The target is a membrane dipeptidase from Pseudomonadota bacteria, or possibly one domain of it. The site centres on a beta strand and takes in the neighbouring loops and helices, including a helix near the N-terminus.

Target sequence: MRIEFGRVHALIAREQLTVITSSASLKANESAGPSAIIASEGGDFLEGQLDRVNEAYTQHQLRHLQLVHYRINELGDIQTEPPQHGGLTDFGAQVVRRCNDLGIVVDVAHGTFDLVKRAAPVSSKPLVLSHTALSAHPGARSRLISPDHARAVVDTGGVIGIWPSSGTFRDLQGMAEGVKRMADLVGVDHVGMGTDMLGFISPPVFTHYGQLPDFANQLLAAGFSNEETGKILAGNYRRVFEASVG

The starting design is a 92-residue minibinder: MKRKKLKEPLELFVPIKVIEDDGSTTNLIIVFILAAEKAEKMSDEELDKYFENMIDKIVKIQRSAGNMSEEELKEFRKGLESIAEWFKSLVN

Every structure and outcome here is computed, and none is measured. Each mutant is built on and compared with the working design, the best so far, and its mutations carry forward only if it improves on that design.

With Glu20Gln/Ser82Glu, the binder is predicted to hold the target about as strongly as before. Binder Glu20 hydrogen bonds to the backbone of target Gly6, Arg7 and Val8, at the start of a helix. Glutamine bonds to the backbone of target Glu4 and Arg7, which may be a fair substitute. In the binder's third helix, position 82 trades target Pro213 for Gly210.

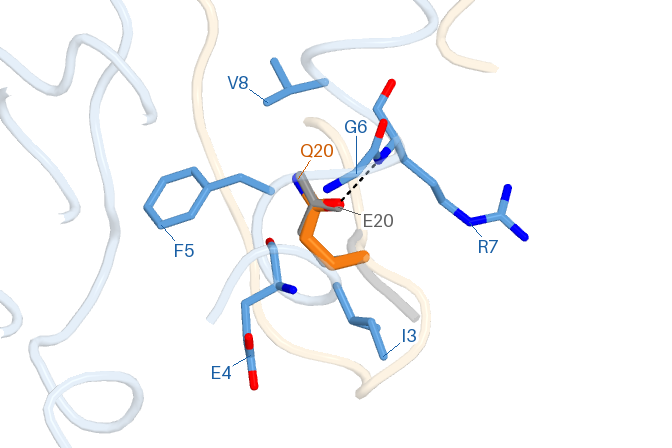
Glu20Gln beside target Ile3 through Val8, with the old side chain gray, the new one orange and target residues blue. The close-ups each come from a single predicted structure, whose polar contacts are dashed; a bond that most other predictions lack is treated as absent in the text.

The expected effect of Lys60Arg/Asn67Gln is that binding hardly changes. Arginine keeps the positive charge in the binder's second helix and preserves the salt bridge to target Glu15. Binder loop position 67 makes no lasting contact with either side chain.

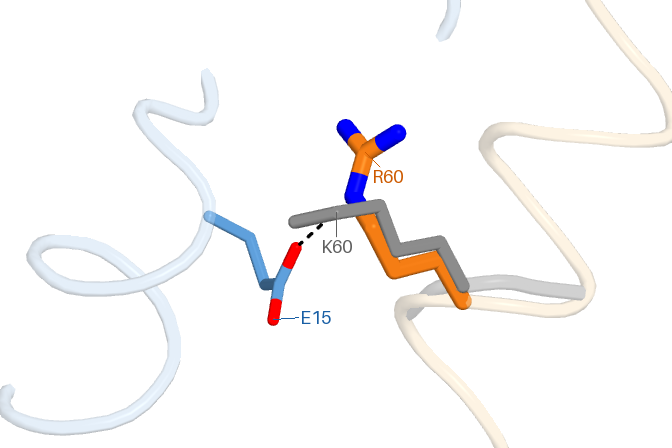
Lys60Arg next to target Glu15.

Following Lys7Arg/Asp22Lys, the modelled complex is far less stable. Binder position 7 has little contact to lose, while loop position 22 leaves target Met1 and only grazes Arg71. Nearby, binder Glu20 loses its hydrogen bonds to target Gly6 and Arg7. The charge reversal may unsettle this corner, though neither mutation is tested alone.

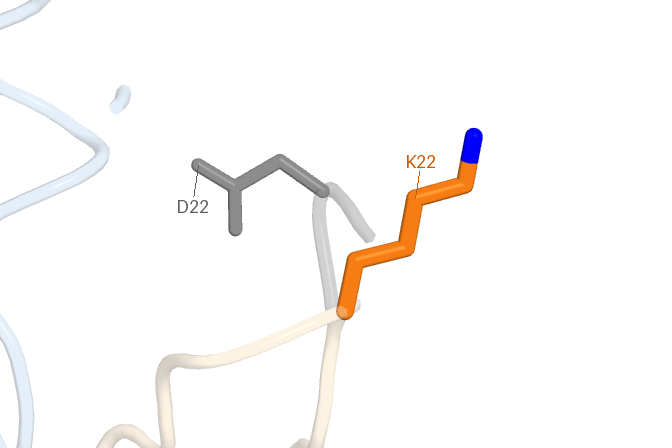
Asp22Lys, with the old binder overlaid on the new pose and no target residue near enough to draw.

Introducing Glu20Lys/Ile29Phe lowers the predicted affinity. Lysine cannot accept hydrogen bonds from the target backbone and retains only a contact with target Glu4. In the binder's second strand, Phe29 keeps its backbone pairing with target Ile37 and reaches further, to His64 and Tyr237. The added packing does not translate into a better design.

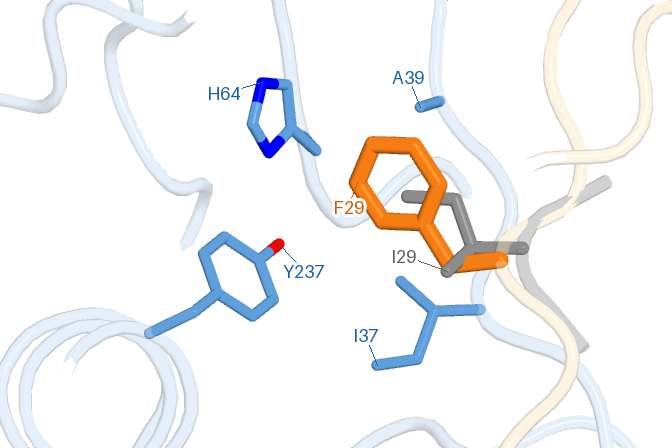
Ile29Phe among target Ile37, Ala39, His64 and Tyr237.

What Lys17Leu/Glu20Lys does to predicted binding is leave it roughly as is. Leucine gives up salt bridges to target Glu41 and Asp196, and binder position 20 again loses its hydrogen bonds. The contacts do not explain this tolerance. It does cast suspicion on binder Phe29 in the previous mutant, since Lys20 need not be costly.

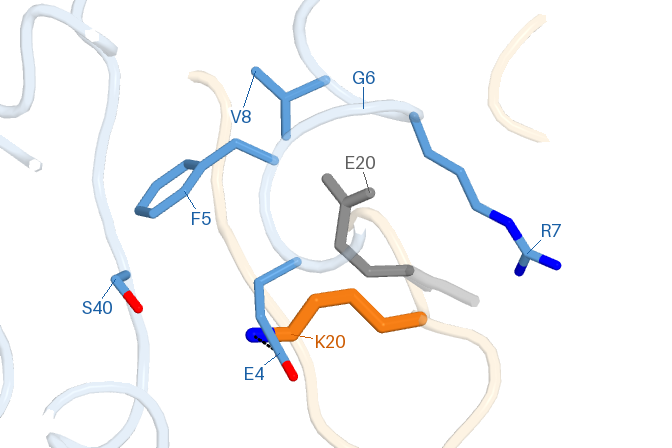
Glu20Lys with target Glu4 through Val8 and Ser40.

For Val18Tyr/Glu20Pro, computed binding goes down sharply. Binder Tyr18 adds target Leu11 to its contacts with Arg7 and Val8, but binder Pro20 falls out of contact, and binder Asp21 loses its salt bridge to target Arg7. Proline lacks a backbone NH and fits strands poorly, so it may distort the binder's first strand, as might the bulky tyrosine.

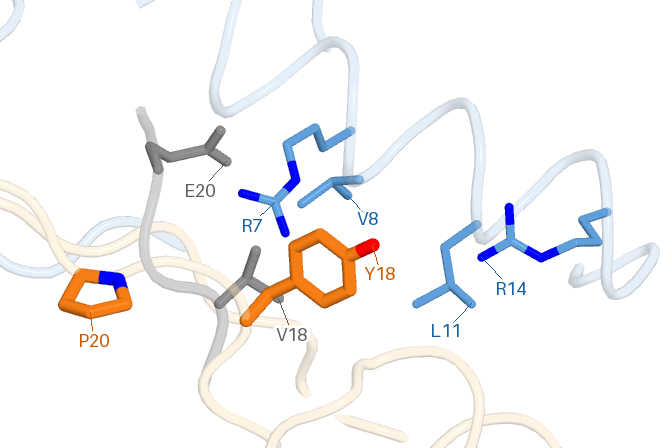
Val18Tyr/Glu20Pro near target Arg7, Val8, Leu11 and Arg14, with the old binder overlaid on the new pose.

If the binder takes Asp21Ser/Lys60Arg, it is expected to bind about as strongly. Serine gives up the loop's salt bridge to target Arg7, while arginine maintains the one to target Glu15. The charge pair at binder position 21 therefore looks dispensable.

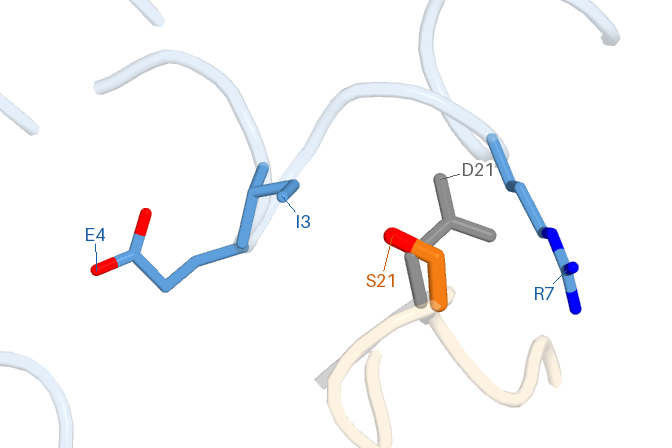
Asp21Ser near target Ile3, Glu4 and Arg7.

The predicted effect of Leu34Tyr/Lys60Arg is that binding gets neither stronger nor weaker. Binder Leu34, ending the second strand, only brushes target Ser31, and the larger tyrosine finds no regular partner. Binder Arg60 again pairs with target Glu15. The working design is still the starting sequence.

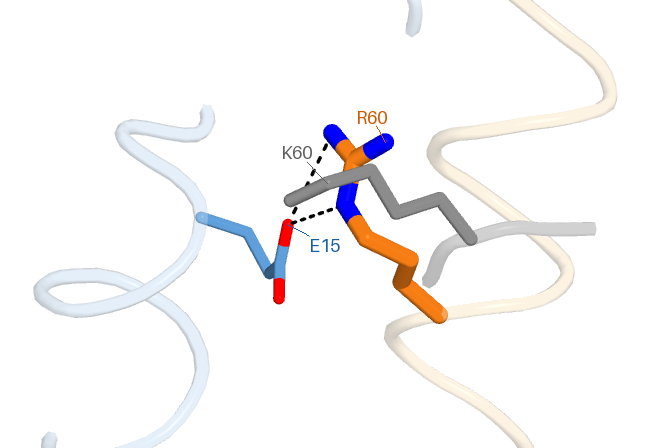
Lys60Arg and target Glu15.

Following Val31Ala/Lys60Glu, the complex is predicted to be more stable. Binder Ala31 keeps its backbone hydrogen bond to target Ser35 but sheds valine's packing against Ser35 and Ile37. Binder Glu60 replaces the salt bridge to target Glu15 with a like-charge pairing. Neither local change explains the gain, though the strand may settle differently: binder Ala35 gains a backbone bond to target Glu30 as binder Ile33 loses one to target Ser31. Both mutations enter the working design.

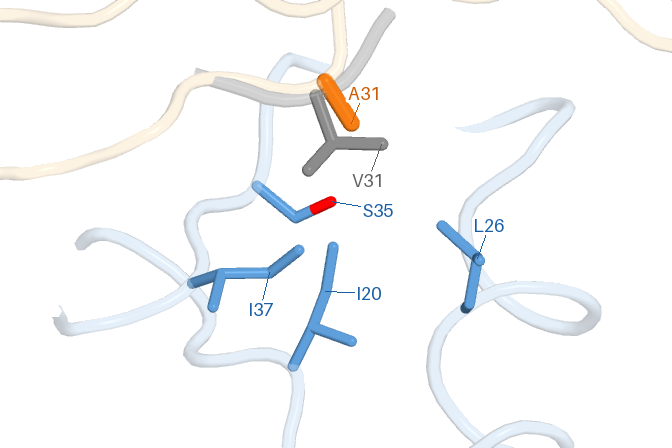
Val31Ala among target Ile20, Leu26, Ser35 and Ile37.

Introducing Asn27Glu/Glu75Phe raises the predicted affinity. In the binder's third helix, Glu75 has no consistent partner, whereas phenylalanine nestles against target Phe200, Phe206 and Pro213. Binder Glu27 keeps the backbone bond to target Ala39 but sits near the similarly charged Glu41. Covering a hydrophobic patch with an aromatic ring is a plausible source of the gain, although the mutations are not separated. Both carry forward.

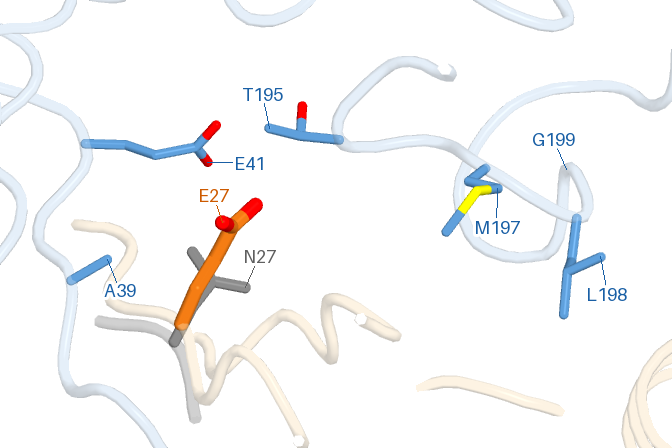
Asn27Glu with target Ala39, Glu41, Thr195 and Met197 through Gly199.

Glu27Arg/Lys78Met leaves modelled binding about where it is. Arginine turns the like-charge pairing with target Glu41 into a salt bridge and hydrogen bonds to Thr195. Binder Met78 extends that position's packing from target Pro213 to Leu212. These look like improvements, and the contacts do not reveal why no benefit follows.

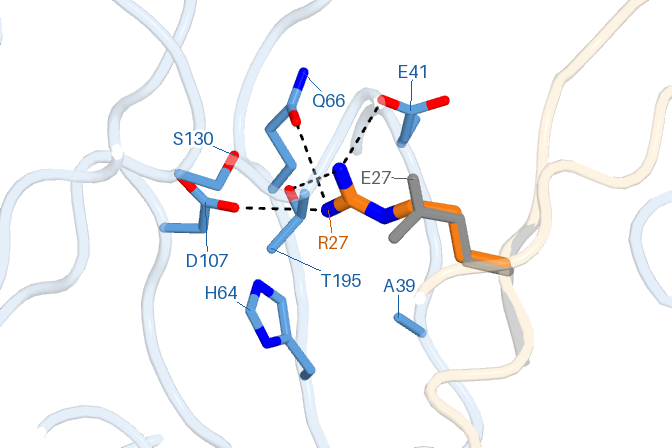
Glu27Arg amid target residues including Ala39, Glu41, His64 and Thr195.

With Pro9Leu/Tyr50Met, predicted binding drops steeply. Binder Pro9 rests against target Glu30, while leucine contacts Arg238 instead. In the binder's second helix, methionine loses tyrosine's contact with target Ser31. Binder Leu12, Phe13 and Pro15 also lose packing, so the rigid proline in the preceding loop may help position the first strand.

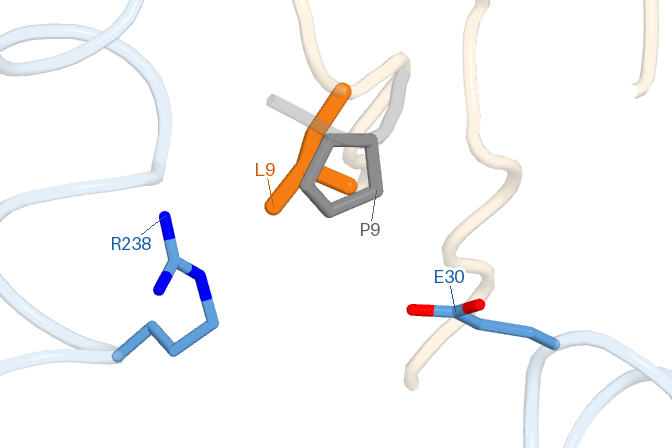
Pro9Leu with target Glu30 and Arg238.

If the binder carries Glu27Ala/Leu90Ile, it is expected to bind much as before. Alanine retains the backbone bond to target Ala39, and isoleucine touches target Asn226 just as leucine does. Acidic, basic and small side chains have now fared alike at binder position 27, suggesting that its backbone matters most.

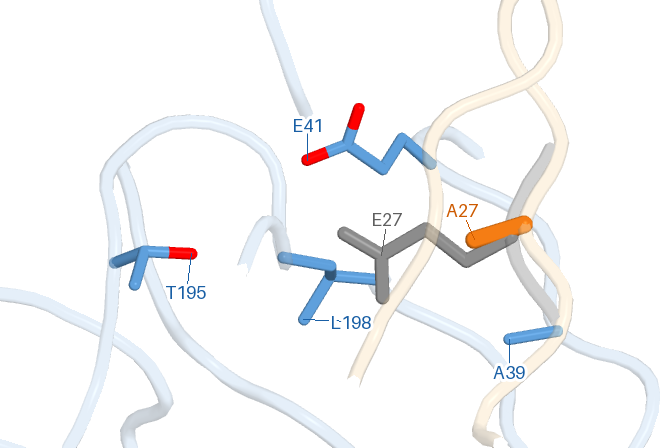
Glu27Ala near target Ala39, Glu41, Thr195 and Leu198.

The predicted effect of Leu34Val/Tyr50Arg is that binding gets weaker. In the working design, binder Leu34 makes a backbone hydrogen bond with target Glu30, which valine loses. Binder Arg50 bonds to that target residue's backbone and stays against Ser31, but binder Ile29 loses contact with target His64 and Tyr237. A shift in the binder's second strand could account for the decline.

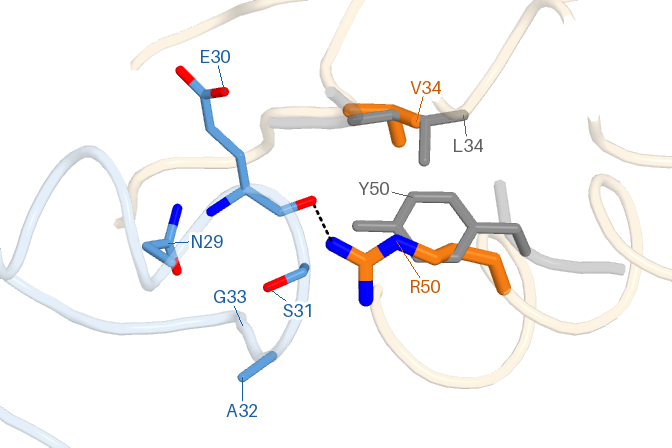
Leu34Val/Tyr50Arg alongside target Asn29 through Gly33.

Following Leu12Gly/Tyr50Trp, the computed complex is about equally stable. Glycine gives up packing against target Leu233, and tryptophan only skims target Ser31 and Ala32. Binder Leu34 again loses its backbone bond, but binder Ile33 forms one with target Ser31, perhaps compensating. Tyrosine itself seems unnecessary at binder position 50.

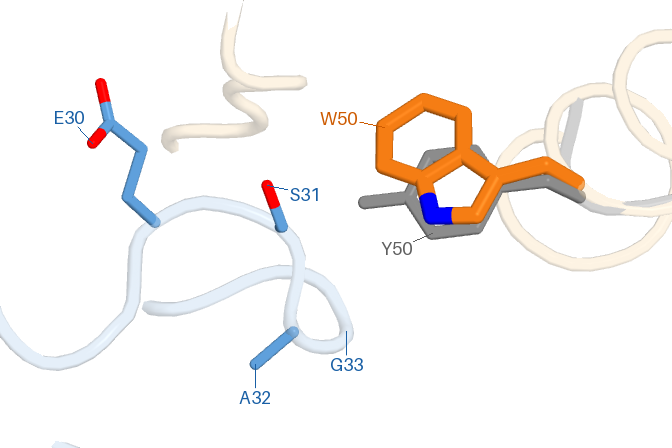
Tyr50Trp beside target Glu30 through Gly33.

Introducing Ile30Val/Met68His keeps the predicted affinity about level. The shorter valine loosens the second strand's contact with target Ala36, while histidine, in a binder loop, leaves target Phe200 and just reaches Leu198. Neither original contact appears essential.

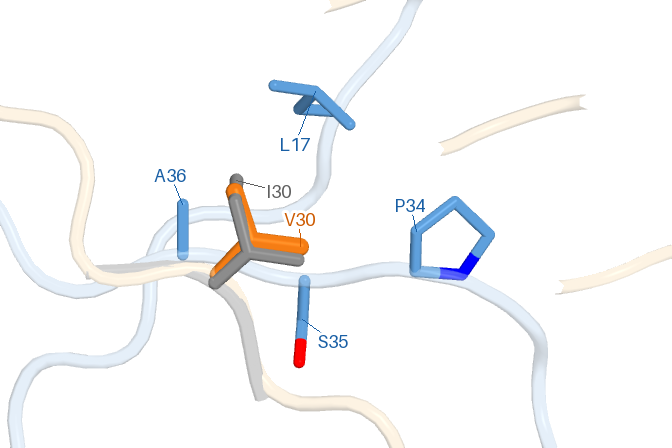
Ile30Val near target Leu17, Pro34, Ser35 and Ala36.

What Phe13Leu/Glu20Tyr does to predicted binding is weaken it greatly. Binder Phe13 spans target Leu26, Ala234, Tyr237 and Arg238, whereas the smaller leucine reaches only Tyr237. Binder Tyr20 swaps the hydrogen bonds at the start of the target helix for one to the backbone of target Glu4. Since position 20 has tolerated other changes, the lost ring is a reasonable suspect, but tyrosine's bulk may contribute.

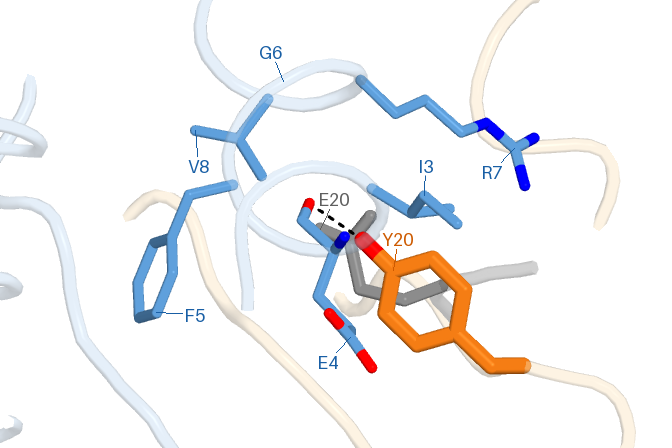
Glu20Tyr beside target Ile3 through Val8.

The best design overall carries Asn27Glu/Val31Ala/Lys60Glu/Glu75Phe. It is predicted to bind far better than the starting design, and its interface is modelled with confidence.

Final sequence: MKRKKLKEPLELFVPIKVIEDDGSTTELIIAFILAAEKAEKMSDEELDKYFENMIDKIVEIQRSAGNMSEEELKFFRKGLESIAEWFKSLVN

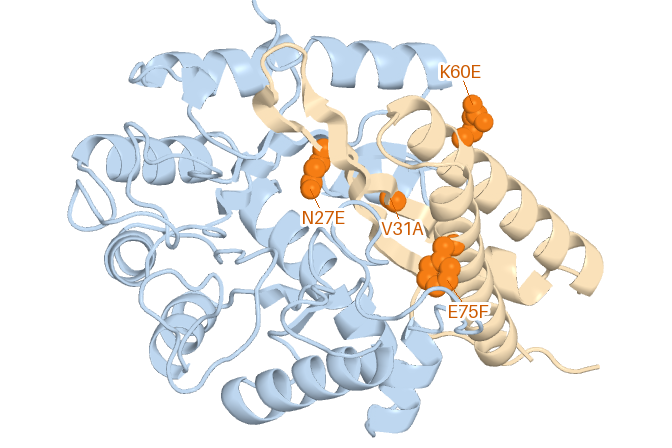
The final complex, with the target pale blue, the binder pale orange and the mutated side chains as orange spheres.

The predictions favor a binder that pairs a strand with the target's own. Binder positions 25, 27, 29 and 31 make backbone hydrogen bonds to target Glu41, Ala39, Ile37 and Ser35, and binder Leu34 continues the pairing at target Glu30. Along this binder strand, position 27 accepts varied side chains, while the best design has isoleucine at 29 and a small alanine at 31, the latter acquired together with Glu60.

Around that strand, they favor hydrophobic packing: binder Phe13 against target Tyr237 and its neighbours, binder Phe75 on target Phe200, Phe206 and Pro213, and binder Leu28, Ile61 and Trp86, which are well packed but never varied. Glutamate at binder position 20 suits the start of the target's N-terminal helix, though glutamine and lysine can be tolerated. Salt bridges from binder positions 17, 21, 27 and 60 appear to matter little.

The changes to avoid, each seen only alongside another mutation, are shrinking binder Phe13, replacing Pro9, putting proline or tyrosine at 20, adding aromatic bulk at 18 or 29, reversing the charge at 22, and combining Val34 with Arg50.